The target was PurS, a subunit of bacterial phosphoribosylformylglycinamidine synthase: MPRVVVDVMPKPEILDPQGKAVQGALPRLGFSGVLDVRQGKRFELEVAEVSDAVLADVHRMAETLLSNPVIESFTVRVEDGQPA

The starting binder was a nanobody: QVQLVETGGGLVQPGGSLRLSCTASGFTYGFLVENWVRQAPGKGLEWLSGIIIWDGGIYYADSVKGRFTISRDNAKNTLYLQMNSLQPDDTAVYFCAKSLRYDKLRPFAIDNIDYWGQGTQVTVSS

The site comprised a target helix bearing Leu55, Ala56, His59 and Glu63, a strand running from Ser73 to Val78, and nearby loops. The nanobody's CDR3 lay along the strand, with Leu100, Tyr102 and Lys104 hydrogen-bonded, backbone to backbone, to target Val78, Val76 and Phe74, respectively. Trp54 of CDR2 rested on the helix, while Leu32 of CDR1 bridged helix and strand. Residues are numbered sequentially along each chain, not by an antibody scheme.

All structures and outcomes described here were computed, and none was measured in an assay. Each variant carried replacements in the best nanobody so far, called the template.

The Y29N variant was predicted to bind the target more avidly than the starting design. Tyr29, in CDR1, had packed against target Val50 and Asp80, whereas the smaller, polar asparagine made no persistent contact. Binder Tyr102 also lost its contact with target His59. These losses did not explain the gain, but Y29N was carried forward.

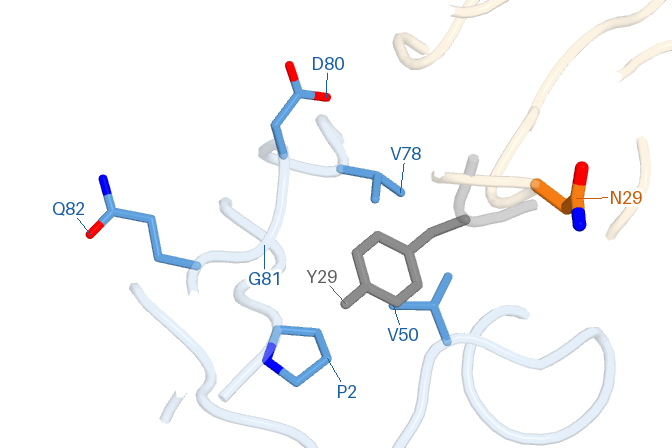
Y29N near target Val50, Asp80 and Gln82, with the old side chain in gray, the new one in orange and target residues in blue. Here and below, any dashes link polar atoms that lie close in one sampled model; the description keeps to bonds found in a majority of the models.

Versus the template, the W54I/L105D variant was expected to be the weaker binder. Trp54 had covered target Ala56 and His59, and Leu105 of CDR3 had lain against target Pro12 and Ser73. The variant could not be placed reliably on the target. Shrinking one nonpolar side chain and putting a charge in place of another may both have been costly, and the template was retained.

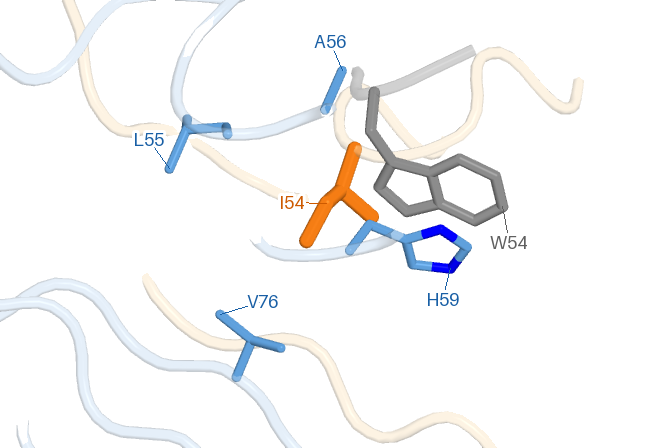
W54I beside target Leu55, Ala56, His59 and Val76.

L105Y gave a worse predicted binder. Tyrosine still met target Pro12 but lost the contact that leucine had made with Ser73. A rigid ring probably fitted this spot less well than an aliphatic chain, and leucine stayed.

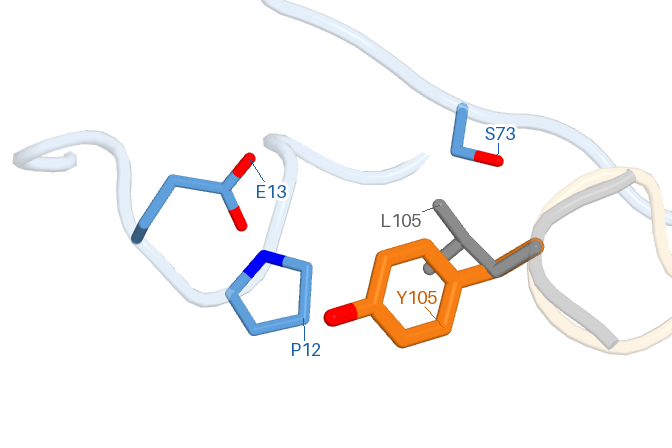
L105Y beside target Pro12, Glu13 and Ser73.

For W54M/Y102A against the template, computed binding was far weaker. The pair removed the indole that lay on the target helix and the CDR3 ring that packed against target Phe74 and Val76, and no dependable pose emerged. The loss of so much aromatic surface was a plausible cause, although the share of each replacement was unknown. Neither was kept.

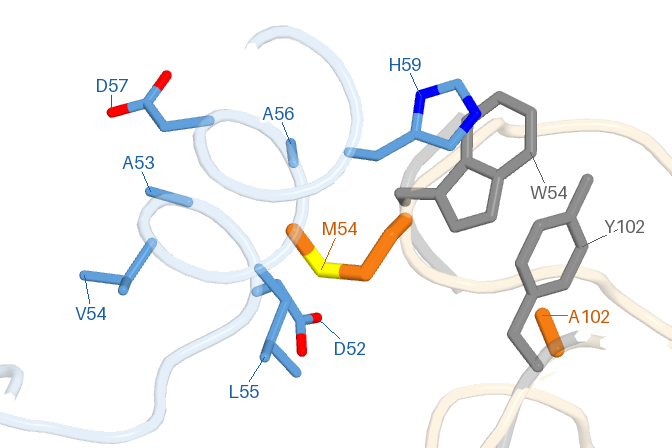
W54M/Y102A laid onto the template's pose, near target Leu55, Ala56 and His59.

It seemed from the prediction that the L105M variant bound about as strongly as the template. Methionine kept the contact with target Ser73 and gave up that with Pro12. A flexible, nonpolar chain close to leucine in size was apparently an adequate substitute, but it offered no advantage and the template was unchanged.

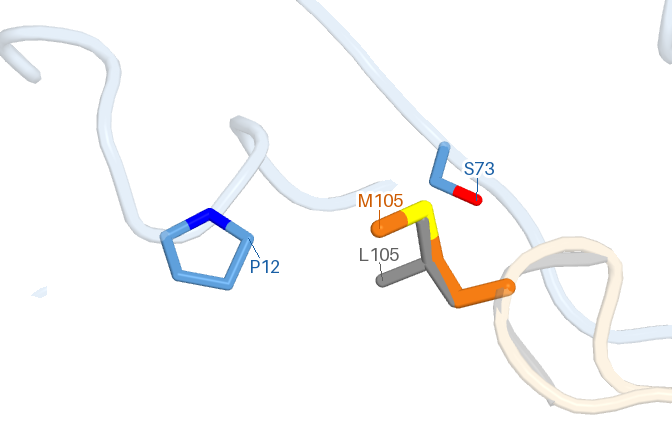
L105M beside target Pro12 and Ser73.

The Y102F/L105F variant was predicted to bind far less avidly than the template. Position 102, which had packed against target Phe74 and Val76, lost its hydroxyl, while position 105, next to target Pro12 and Ser73, gained a ring. No reliable complex was obtained, and the pair was discarded. The result echoed the poor showing of tyrosine at 105, but could not be assigned to either replacement alone.

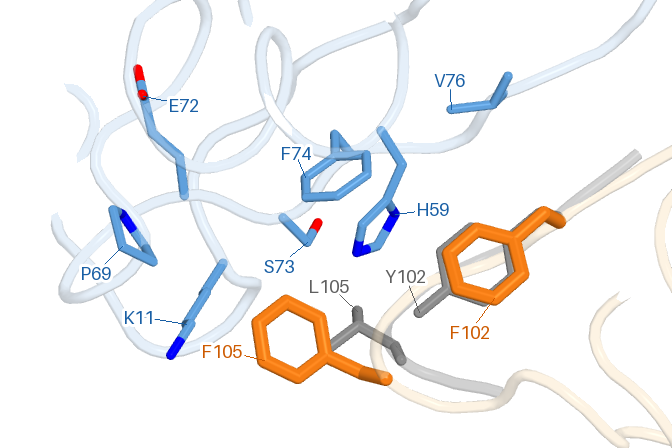
Y102F/L105F among target His59, Ser73, Phe74 and Val76.

Versus the template, the F27L variant was modelled as the stronger binder. Phe27 of CDR1 had rested on target Asp80, whereas leucine lay against Gly81 and Gln82, farther along the target's C-terminal tail. The neighbouring binder residue, Thr28, now hydrogen-bonded to the backbone of target Gln82 and packed against Ala84. The smaller side chain probably let loop and tail settle together, so that a single replacement recruited its neighbour as well. F27L joined Y29N in the template.

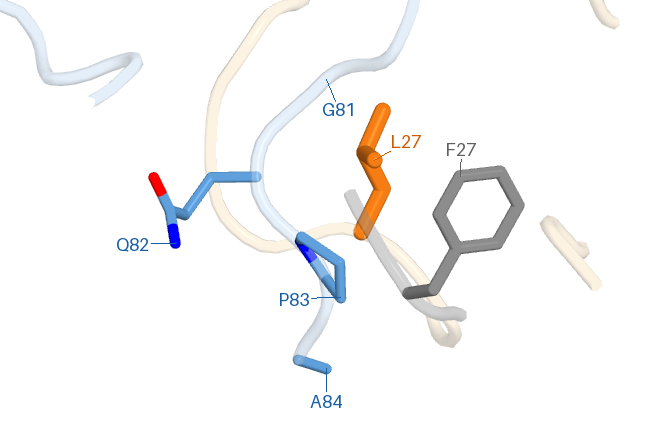
F27L with target Gly81, Gln82, Pro83 and Ala84, the old binder laid onto the new pose.

N29I/Y102F gave a far worse predicted binder. In the current template, Asn29 packed against target Val50 and Gln82 and shared a backbone hydrogen bond with Gln82. Isoleucine kept only the Val50 contact, and binder Thr28 lost its hold on the tail. Phe102 retained its packing on target Phe74 and its backbone bond to Val76, but no longer packed against Val76. The larger disturbance lay in CDR1, although the two effects were not separated, and the pair was dropped.

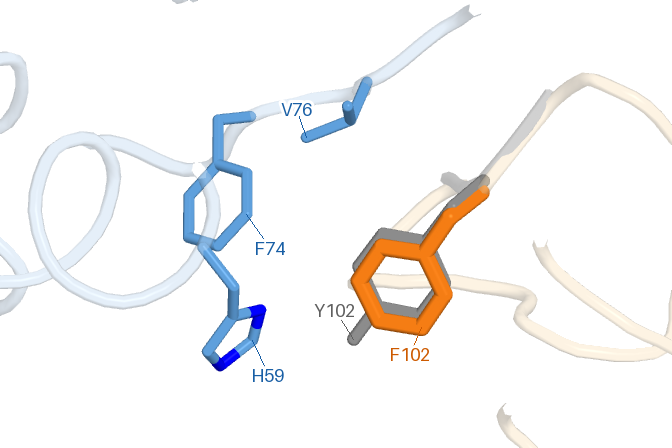
Y102F beside target His59, Phe74 and Val76.

For Y102L against the template, computed binding was far weaker. Leucine preserved the backbone hydrogen bond to target Val76 but lost the packing against Phe74 and Val76, and binder Asp103 lost its contact with target Thr75. Backbone pairing alone was apparently insufficient, and this nonpolar patch seemed to need the broad face of an aromatic ring. The template stood.

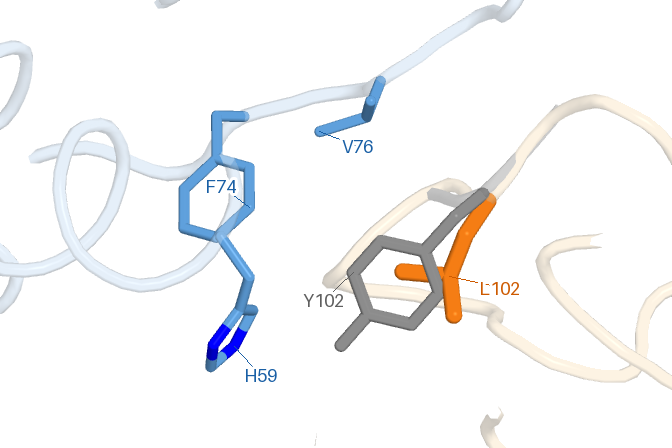
Y102L beside target His59, Phe74 and Val76.

It seemed from the prediction that the L100H/Y102A variant bound much less strongly than the template. Leu100 had both packed against and hydrogen-bonded to target Val78, and Tyr102 had covered target Phe74 and Val76. The variant had no trustworthy pose and was set aside. Given Y102L, removal of the ring might have sufficed, so the effect of the more polar histidine remained unknown.

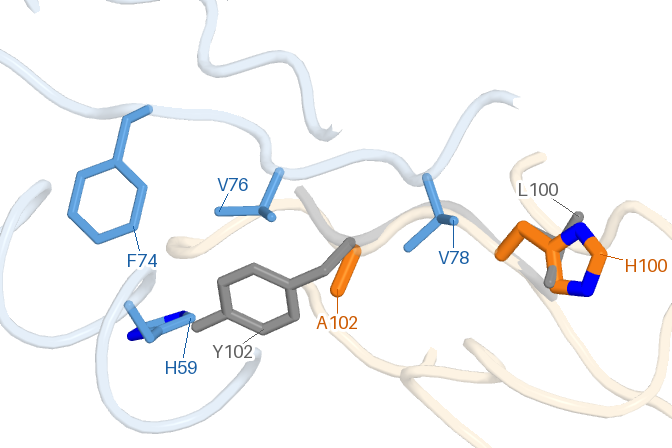
L100H/Y102A with target His59, Phe74, Val76 and Val78.

The L27T/N29K variant was predicted to bind less avidly than the template. Threonine made no lasting contact where leucine had met target Gly81 and Gln82. Lysine merely grazed target Val50 and lacked asparagine's bond to Gln82, while binder Thr28 parted from target Gln82 and Ala84. Either the shorter chain at 27 or the long, charged one at 29 could have released the tail, and neither was adopted.

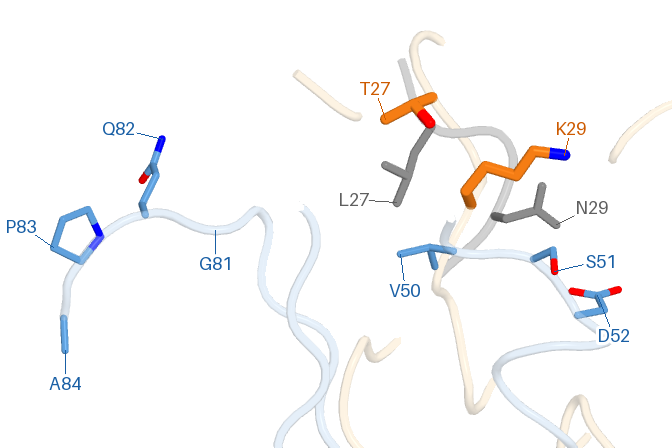
L27T/N29K near target Val50 to Asp52 and Gly81 to Ala84.

Versus the template, the G26K variant was expected to be the weaker binder. Gly26 of CDR1 had only brushed target Pro83 and Ala84, and lysine found no stable partner. Yet binder Leu27 lost its packing on the tail, and Thr28 its backbone pairing with target Gln82. Glycine, which was retained, may have provided room or a backbone conformation that its neighbours needed.

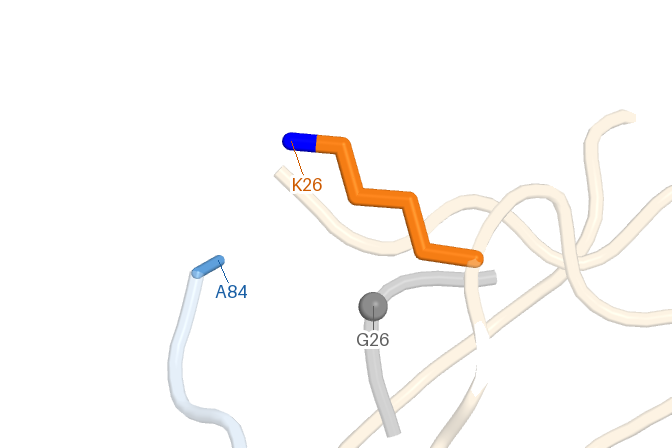
G26K near target Ala84.

N29V gave a far worse predicted binder. Valine packed against target Val50 and Ser51 but abandoned Gln82. Binder Thr28 also lost its hydrogen bonds to that residue, and Leu27 its contact with target Gly81. As in the variant carrying isoleucine, a nonpolar, β-branched side chain at 29 appeared to disturb the pairing of loop and tail. Asparagine stayed.

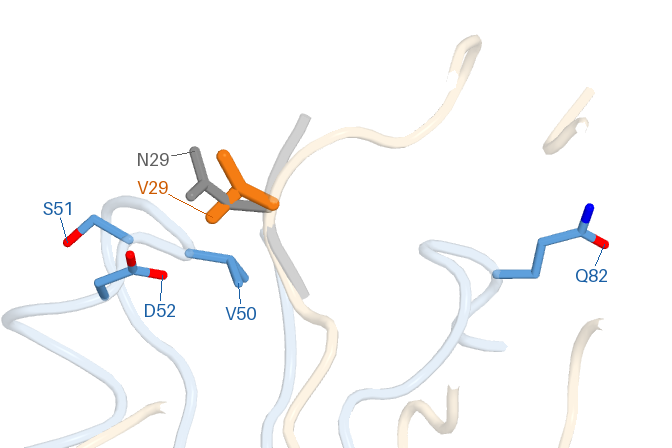
N29V with target Val50, Ser51, Asp52 and Gln82.

For W54I/K104S against the template, computed binding was far weaker. In this template, Trp54 packed against target Ala56, His59 and Val76 and hydrogen-bonded to His59. Isoleucine touched Leu55 and His59 but could offer no such bond. In CDR3, serine kept the contacts with target Phe74 and added a hydrogen bond to its backbone, but forfeited lysine's salt bridge to target Glu63. Binder Asp55 and Tyr102 gained contact with target His59, while CDR1 loosened on target Gln82 and Leu100 on target Val78. The new contacts apparently could not compensate, and the pair was discarded.

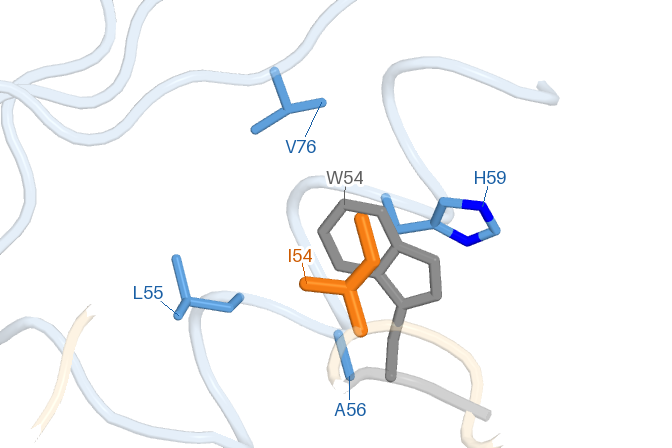
W54I with target Leu55, Ala56, His59 and Val76.

It seemed from the prediction that the T28Y/N29Q variant bound less strongly than the template. Tyrosine only skimmed target Asp80, and glutamine target Val50 and Ser51. The hydrogen bonds to target Gln82 disappeared, as did the packing of binder Leu27 on the tail. Larger residues may have prevented the two backbones from approaching closely, although neither replacement was tested alone. The template was kept.

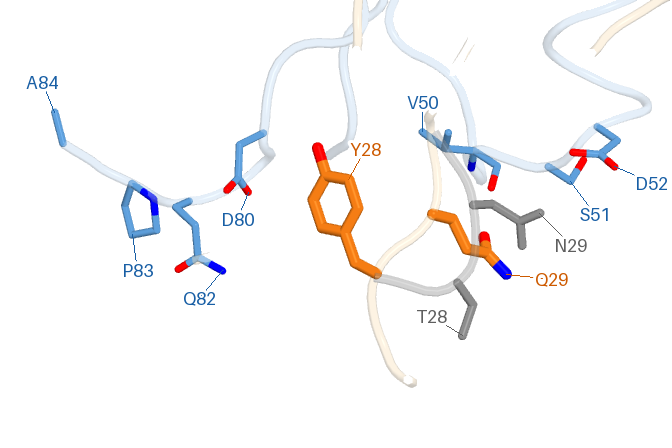
T28Y/N29Q near target Val50, Ser51, Asp80, Gln82 and Ala84.

The R101F/Y102F variant was predicted to bind more avidly than the template. Arg101 of CDR3 had lain against target Arg77, placing like charges together. Phe101 packed against both Thr75 and Arg77 of the target, and binder Asp114 gained a salt bridge to Arg77, perhaps because the competing positive charge was gone. Phe102 kept tyrosine's contacts with target Phe74 and Val76 and added His59. The hydroxyl was thus dispensable in this setting, which suggested that the earlier pairs containing Y102F had suffered from their other replacements. Neither change could be credited alone, and both entered the template.

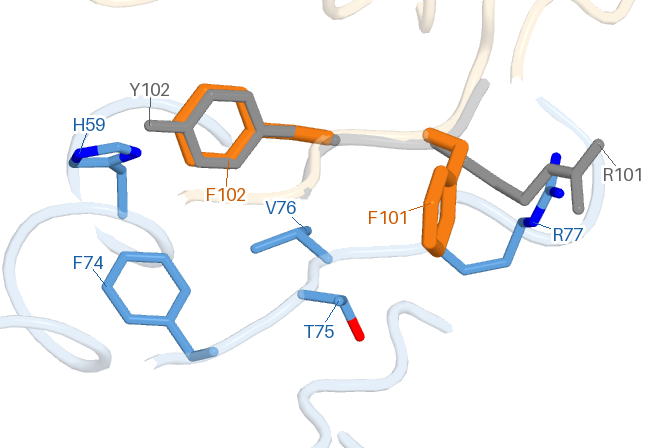
R101F/Y102F with target His59 and Phe74 to Arg77.

Versus the template, the K104H variant was modelled as the weaker binder. Histidine preserved the backbone hydrogen bond and packing with target Phe74 but lost the salt bridge to Glu63. Being shorter and mostly uncharged at neutral pH, it was probably a poor partner for the carboxylate, and lysine was retained.

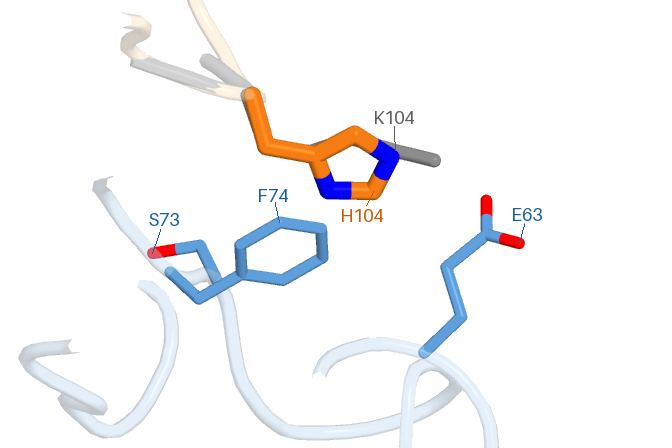
K104H beside target Glu63, Ser73 and Phe74.

The best design overall carried F27L/Y29N/R101F/Y102F: QVQLVETGGGLVQPGGSLRLSCTASGLTNGFLVENWVRQAPGKGLEWLSGIIIWDGGIYYADSVKGRFTISRDNAKNTLYLQMNSLQPDDTAVYFCAKSLFFDKLRPFAIDNIDYWGQGTQVTVSS

It was predicted to bind far better than the starting nanobody, and its interface was modelled with moderate confidence.

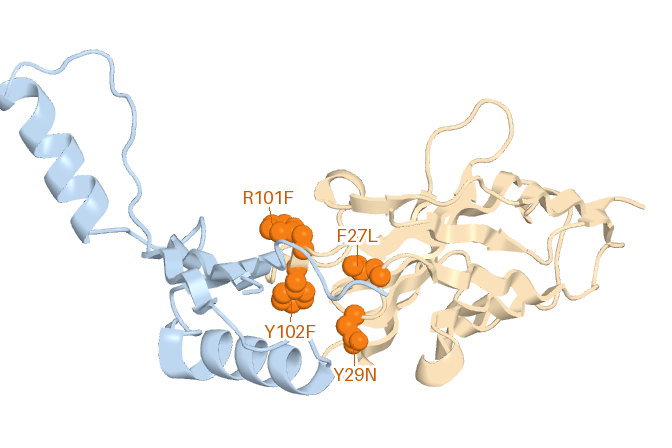
The whole final complex, with the target in pale blue, the binder in pale orange and the side chains changed by F27L/Y29N/R101F/Y102F as orange spheres.

For this target, the predictions favored a CDR3 that paired with the target strand through the backbones of residues 100, 102 and 104. Along it they favored an aromatic ring at 102 over target Phe74 and Val76, a lysine at 104 to reach target Glu63, and leucine or methionine at 105. Phenylalanine at 101, tested only alongside Phe102, suited the surface around target Arg77, where binder Asp114 supplied the opposite charge. The best design also kept Trp54 on the helix and Leu32 between helix and strand, although the former was replaced only in pairs and the latter never. In CDR1, the preferred run was Gly26, Leu27, Thr28 and Asn29, compact residues that appeared to let the loop pair with the target's tail at Gln82.

The predictions disfavored variants that lost the ring at 54 or 102 or the positive charge at 104, placed a ring or an acid at 105, or put bulkier residues at 26, 28 or 29. Nonpolar, β-branched side chains at 29 fared especially badly.